The target is the flagellar protein FlbD from Planctomycetota, or possibly one domain of it. Its site combines a helical face, where nonpolar side chains lie among charged ones, with a neighboring strand.

Target sequence: MIKLTRLNGDVIVVNANLIQFVEQRPDTYVTLTTEDRFIVKESAEEVVKRTMAYQRALRLLSVAG

The starting design is an 86-residue minibinder: SRSERLASIIDRLSDLFEEIMVKYLKEARKEMGASELASKFLEIANKMIDKGAEKTLESGDESLIEEYAKEFDKIAKEEYEKAKAQ

This is the structural model for those sequences.
């Protein structure tokens, strides 16, 4: 799960595994595989950074020893 | 331990791939309007990190980490140039 901020300041928590599209127009639009779409304050770079941190954490939890 | 080696490899690949994606996304913000590069990069990176970590652990050859990062940079550049040309 990653936290993003809607334009009105509300914090939303998004399952990063559901992110389908990230567009800059010039605000960032995040589209989920459910077709839900959010406009957020974070840049595309910040969405990528938060998604990578989430995916890294999942990989480390699933390490096959 | 094997688990510790795998975790280290995942961290190093993730750091390198993130740096590459951020580099091209910053440039894309300057050079183009709307793009879907972020989601394309994440999809490709996700698959390549998993494969790179597996291959690096199996071989014991940590030079593969840099080789996977170089290949990702090449692919990311190709995707960036395709988006820019549109």
């Amino acid at each position: 799960m990653i936290k993003l901020t809607r334009l009105n300041g509300d914090v939303i928590v998004v399952n990063a595994n559901l992110i389908q599209f990230v567009e800059q127009r010039p605000d960032t639009y995040v589209t989920l595989t459910t077709e839900d779409r959010f406009i957020v304050k974070e840049s595309a770079e910040e969405v990528v950074k938060r998604t990578m941190a989430y995916q890294r954490a999942l990989r480390l939890l699933s390490v096959a020893g | 331990s094997r688990s510790e080696r795998l975790a280290s490899i995942i961290d190093r690949l993730s750091d390198l791939f993130e740096e590459i994606m951020v580099k091209y996304l910053k440039e894309a913000r300057k050079e183009m309007g709307a793009s879907e590069l972020a989601s394309k990069f994440l999809e490709i990176a996700n698959k390549m990190i998993d494969k790179g970590a597996e291959k690096t652990l199996e071989s014991g050859d940590e030079s593969l980490i840099e080789e996977y990062a170089k290949e990702f940079d090449k692919i990311a550049k190709e995707e960036y140039e395709k988006a820019k040309a549109q």

Binder helix 1 runs along the target from Glu45 past Val48 and Met52 to Val63. A binder loop lies near target Glu23 and Gln24, and helix 2 reaches from target Phe21 to Arg59. All structures and outcomes here are computed, and none comes from an experiment. Each mutant is compared with its parent, the best design so far.

What does E18F+R29Y do in helix 1? Predicted binding is greatly reduced. In the parent, binder Glu18 rests against target Lys49 and Met52, while binder Arg29 forms a salt bridge with target Glu45. The mutant has no reliable modelled pose. Trading complementary charges for bulky rings may be the cause, but neither substitution can be singled out.

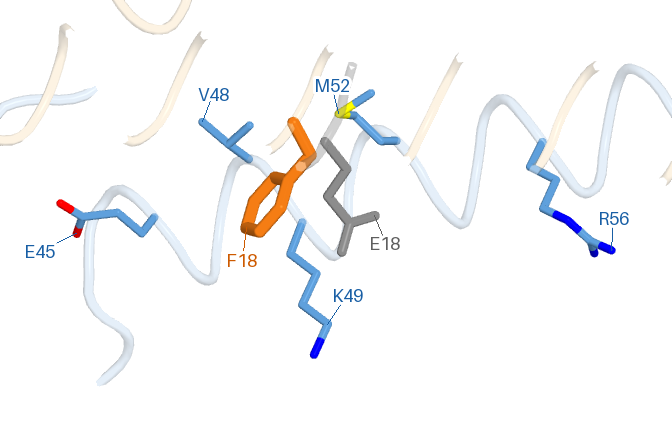
E18F is shown with target Glu45, Val48, Lys49, Met52 and Arg56, with the old side chain gray, the new one orange and target residues blue. Here and below, any dashes link polar atoms that lie close in one sampled model; some don't hold up in repeat predictions, and the text doesn't count them.

Does L6I, near the start of helix 1, make a difference? Predicted binding is essentially unchanged. Leucine and isoleucine both contact target Val63, suggesting that either nonpolar shape serves. Binder Ser39 gains a hydrogen bond to the backbone of target Gln20 without evident benefit, and the parent stays.

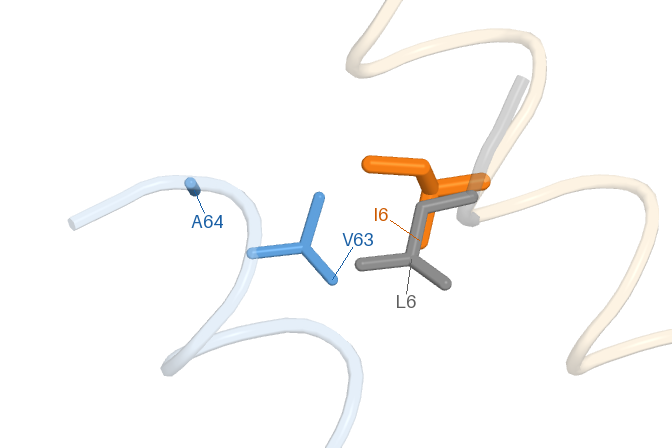
L6I is shown beside target Val63 and Ala64.

How does the same helix take I10Q+K26N? The pair is computed to be strongly unfavorable. Binder Ile10 originally lies against target Arg59 and Leu60, and binder Lys26 against target Glu45. The mutant cannot be placed with confidence. A polar amide may suit the nonpolar contact at position 10 poorly, though the shorter side chain at 26 could also contribute.

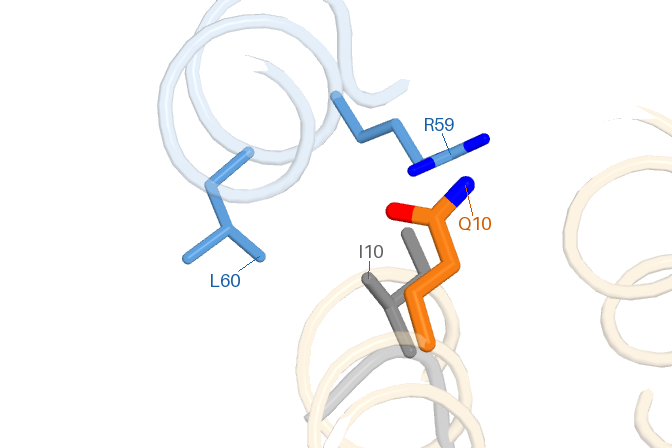
I10Q is laid onto the parent's pose, near target Arg59 and Leu60.

What follows from A34G+N46D, in the loop and helix 2? Predicted binding stays about the same, and the parent is kept. Binder Asp46 turns asparagine's hydrogen bond with target Arg59 into a salt bridge and retains the bond from its backbone. Binder Gly34 still grazes target Gln24 but no longer Arg25. The new charge pair brings no net gain in this combination.

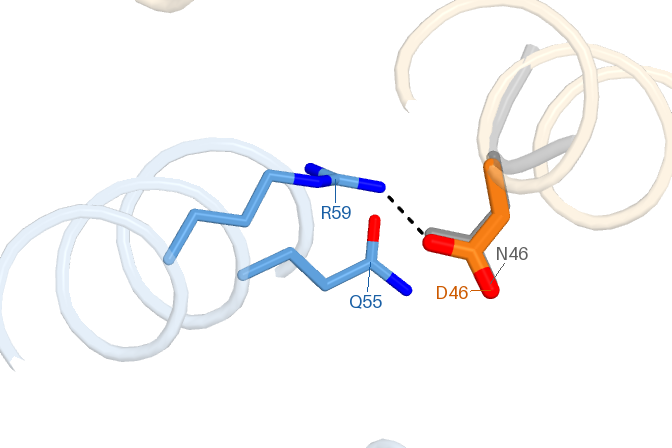
N46D appears with target Gln55 and Arg59.

What happens when D11N removes a charge from helix 1? Predicted binding is improved, and this mutant becomes the parent. Binder Asp11 forms a salt bridge with target Arg56, whereas Asn11 only brushes Arg56 and Leu60. The contacts do not explain the gain. Possibly, with binder Asp15 already pairing with that arginine, another acid costs more to strip of water than it returns.

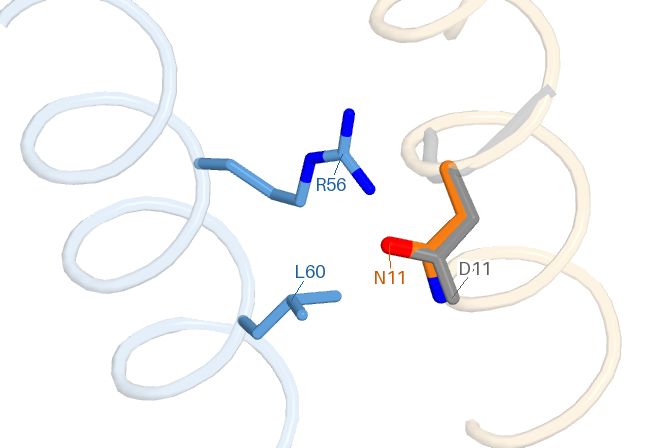
D11N is shown next to target Arg56 and Leu60.

How does R29M+E36L fare, in helix 1 and the loop? It is computed to be unfavorable. Binder position 29 gives up its salt bridge with target Glu45 and leans on target Gln24 instead. Binder Leu36 keeps contact with target Glu23 without glutamate's like charge, but binder Ser35 loses its backbone hydrogen bond with target Gln24. The lost polar interactions may outweigh any relief from repulsion.

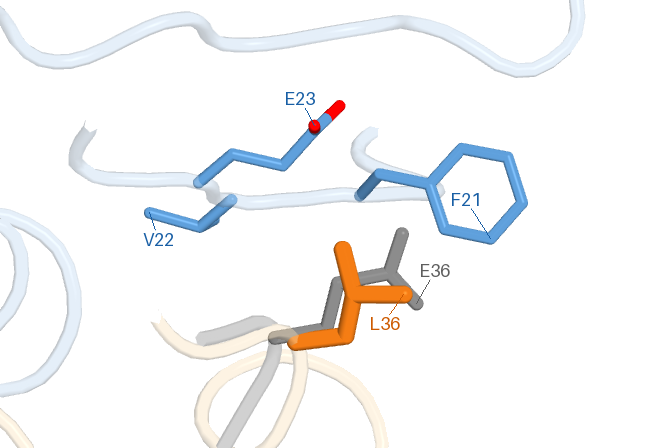
E36L is shown with target Phe21, Val22 and Glu23.

And S14F+M21V, which enlarges one helix 1 side chain and shrinks another? There is no appreciable change in predicted binding, so neither is kept. Where serine hardly reaches the target, binder Phe14 lies against target Met52, Gln55, Arg56 and Arg59. Binder Val21 keeps methionine's contact with target Val48 but loses Met52, and helix 2 loses some of its hold on target Arg59. Gains and losses may cancel.

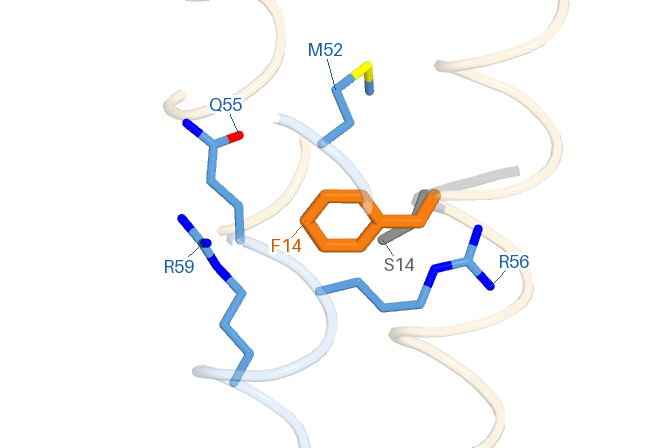
S14F appears among target Met52, Gln55, Arg56 and Arg59.

Does K26R+A34E shift the balance? Predicted binding holds level, and the parent remains. In helix 1, binder Arg26 contacts target Glu45 as lysine does, but approaches the like charge of target Lys49. In the loop, binder Glu34 settles against target Arg25, which alanine only skims. That closer contact may be offset by the repulsion.

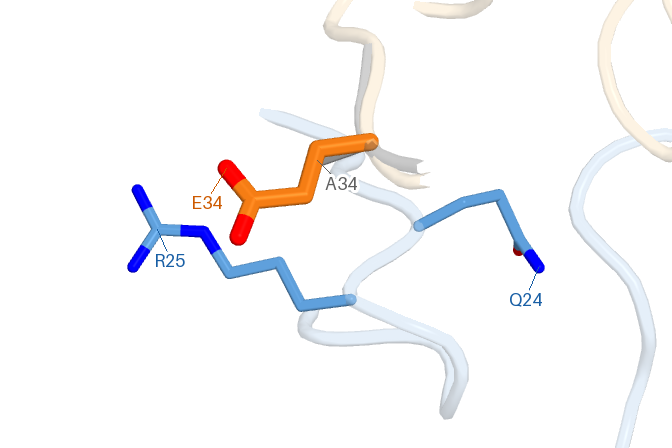
A34E is shown beside target Gln24 and Arg25.

What of E36D, which shortens an acid in the loop? Predicted binding is about unchanged, and the parent stands. Binder Asp36 withdraws from the like charge of target Glu23 and just brushes target Val22. Binder Ser35 loses its backbone bond with target Gln24, while binder Ser39 gains a bond to the backbone of target Gln20, apparently an even trade.

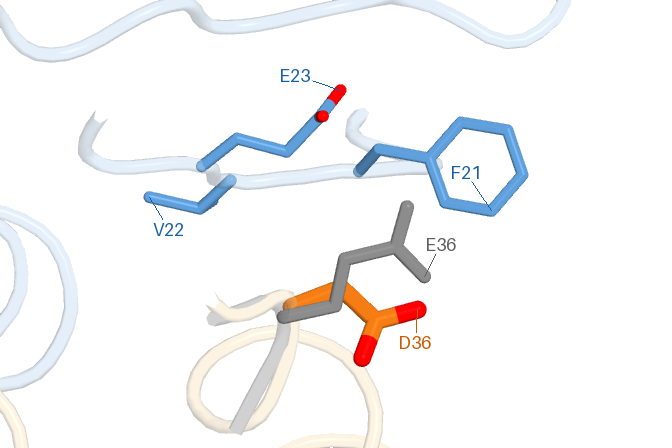
E36D is shown near target Phe21, Val22 and Glu23.

How does helix 1 respond to I10L+E18L? Predicted binding is reduced. Binder Leu10 keeps isoleucine's contact with target Arg59 but loses Leu60. Binder Leu18 touches target Val48 as well as Lys49, yet lacks glutamate's charge to complement that lysine. Either change could be responsible, and the backbone bond between binder Ser35 and target Gln24 also disappears.

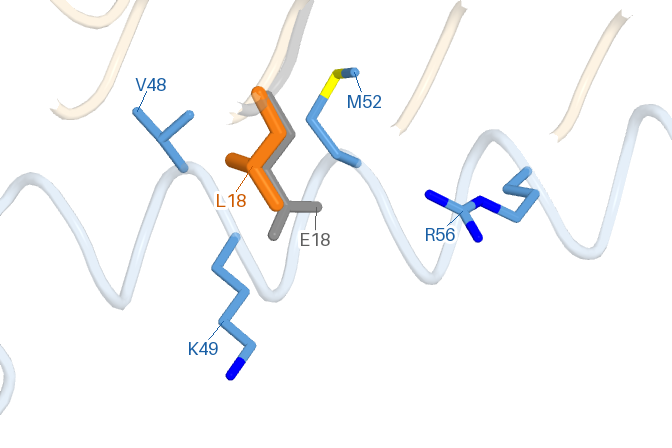
E18L appears with target Val48, Lys49, Met52 and Arg56.

What does I49Y do in helix 2? This substitution is computed to be highly unfavorable. Tyrosine contacts target Arg59 just as isoleucine does, but the backbones of binder Asn46 and Ser35 lose their hydrogen bonds to target Arg59 and Gln24, respectively. Each loss is tolerated in an earlier mutant, so neither alone explains the drop. The larger ring may disturb how the whole binder sits.

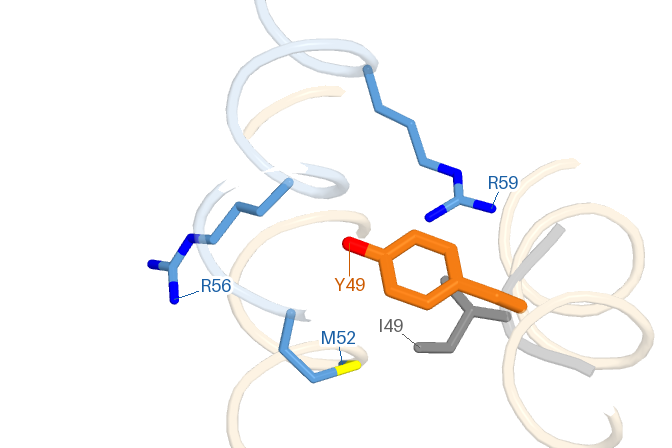
I49Y is shown with target Met52, Arg56 and Arg59.

What comes of A7R+S35D, in helix 1 and the loop? The pair is computed to be favorable and is carried forward. Binder Arg7 lies along target Leu60 and Val63, where alanine only grazes Leu60, a reminder that arginine offers a hydrocarbon stem as well as a charge. Binder Asp35 keeps the backbone bond with target Gln24 and adds further hydrogen bonding and close contact there. Either substitution, or both, may supply the gain.

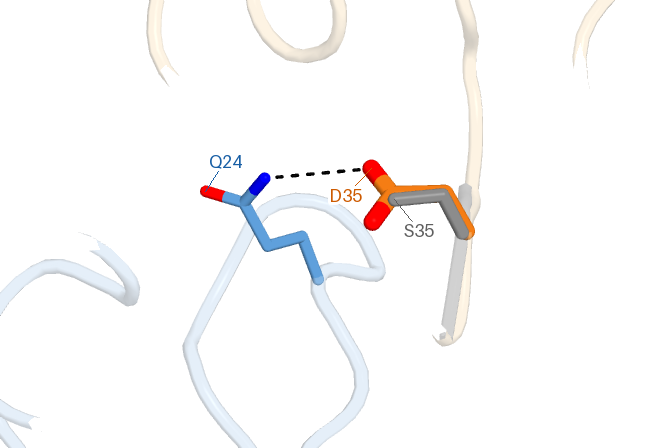
S35D is shown beside target Gln24.

How does E36D+E43K fare, in the loop and helix 2? Predicted binding is improved, making this the new parent. Binder Asp36 eases away from target Glu23. Binder Lys43 donates a hydrogen bond to the backbone of target Gln20, where glutamate has no lasting contact, and the backbone of binder Leu25 now bonds to target Gln24. Since E36D alone is neutral in an earlier parent, Lys43 plausibly contributes, although it is not tested by itself.

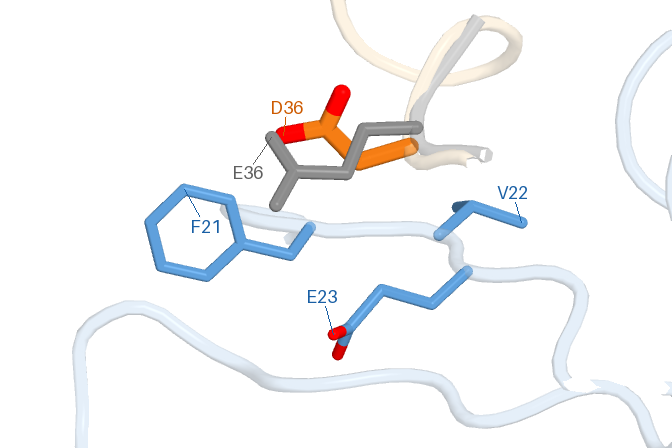
E36D appears alongside target Phe21, Val22 and Glu23.

What is the effect of A28K in helix 1? Predicted binding is sharply reduced. Binder Ala28 only lightly touches target Gln24, and lysine finds no stable partner. Meanwhile that glutamine loses its bond from the backbone of binder Leu25 and its side-chain interactions with binder Asp35. The small alanine probably leaves room for this network.

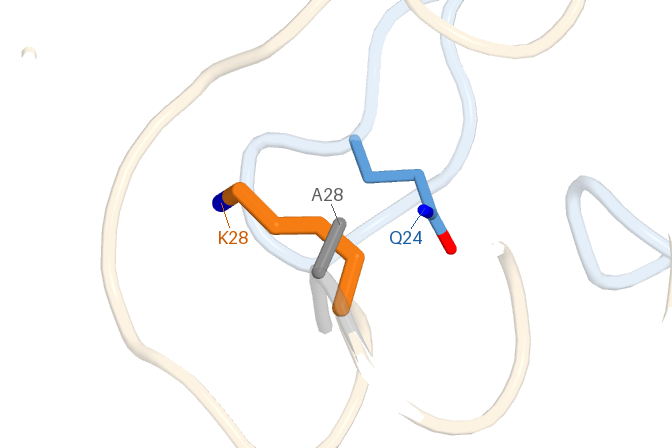
A28K is shown next to target Gln24.

Where does V22N+R29S, also in helix 1, lead? It is computed to be very unfavorable. Binder Val22 rests against target Glu45 and Lys49, whereas asparagine merely skims Glu45 and Val48. Binder Ser29 loses arginine's salt bridge with target Glu45 and its hydrogen bond to target Gln24. Binder Glu18 and Leu25 also lose contacts, suggesting that the pair loosens this whole stretch.

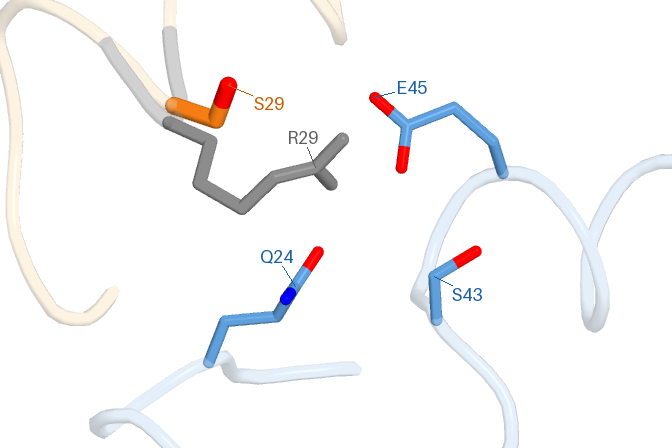
R29S is shown with target Gln24, Ser43 and Glu45.

What about D35E+I49L, in the loop and helix 2? Predicted binding is reduced. Binder Glu35 gives up aspartate's interactions with target Gln24 and only grazes target Val22, while the backbone bond passes to binder Ala34. Binder Leu49 keeps isoleucine's contact with target Arg59 but loses Met52. Charge and nonpolar character are preserved, so length or branching seems to matter at one or both positions.

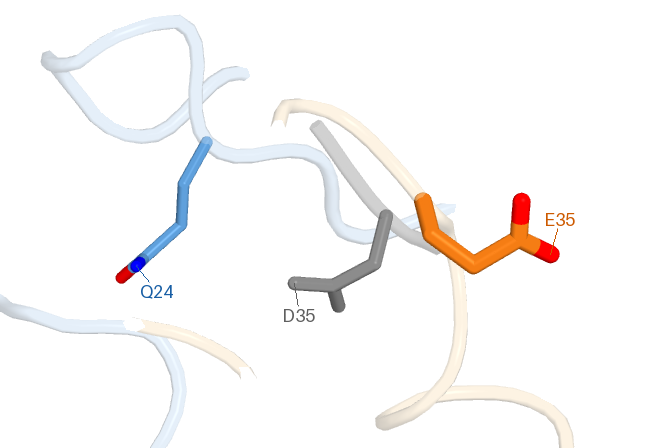
D35E appears beside target Gln24.

The best design overall carries A7R+D11N+S35D+E36D+E43K. Its predicted binding is greatly improved over the start, and its interface is modelled with confidence.

Final sequence: SRSERLRSIINRLSDLFEEIMVKYLKEARKEMGADDLASKFLKIANKMIDKGAEKTLESGDESLIEEYAKEFDKIAKEEYEKAKAQ

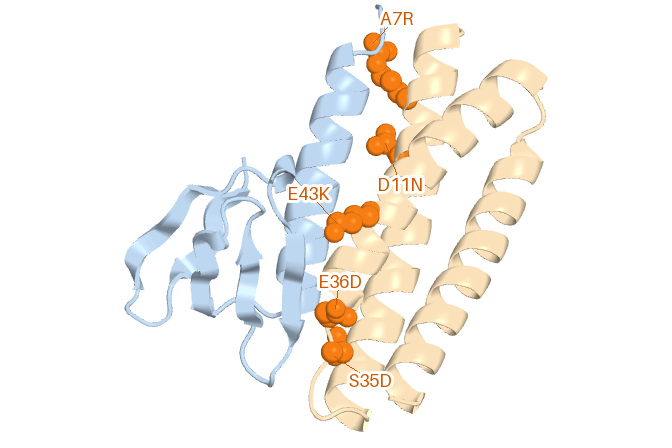
The whole final complex is shown with the target pale blue, the binder pale orange and side chains that differ from the start as orange spheres.

The predictions favor a binder that covers the target's helical face with closely fitted nonpolar side chains. Binder Met21, Leu25 and Leu42 gather around target Val48, binder Val22 meets target Glu45 and Lys49, and isoleucines at binder positions 10 and 49 both contact target Arg59. Around them, binder Arg29, Asp15 and Asp50 pair with target Glu45, Arg56 and Arg59, respectively, and binder Glu18 lies by target Lys49. At binder position 11, neutral asparagine is preferred to aspartate.

Along the strand, the predictions favor hydrogen bonds to target Gln24 from binder Asp35, Arg29 and the Leu25 backbone, with a small residue at position 28. Binder Arg7 against target Leu60 and Val63, and binder Lys43 reaching the backbone of target Gln20, each belong to a favorable pair. The models disfavor lysine at binder position 28, tyrosine at 49, and the tested pairs that replace binder Ile10, Glu18, Val22, Arg29 or Asp35. An added contact is no guarantee of better predicted binding, particularly when existing ones are lost along the way.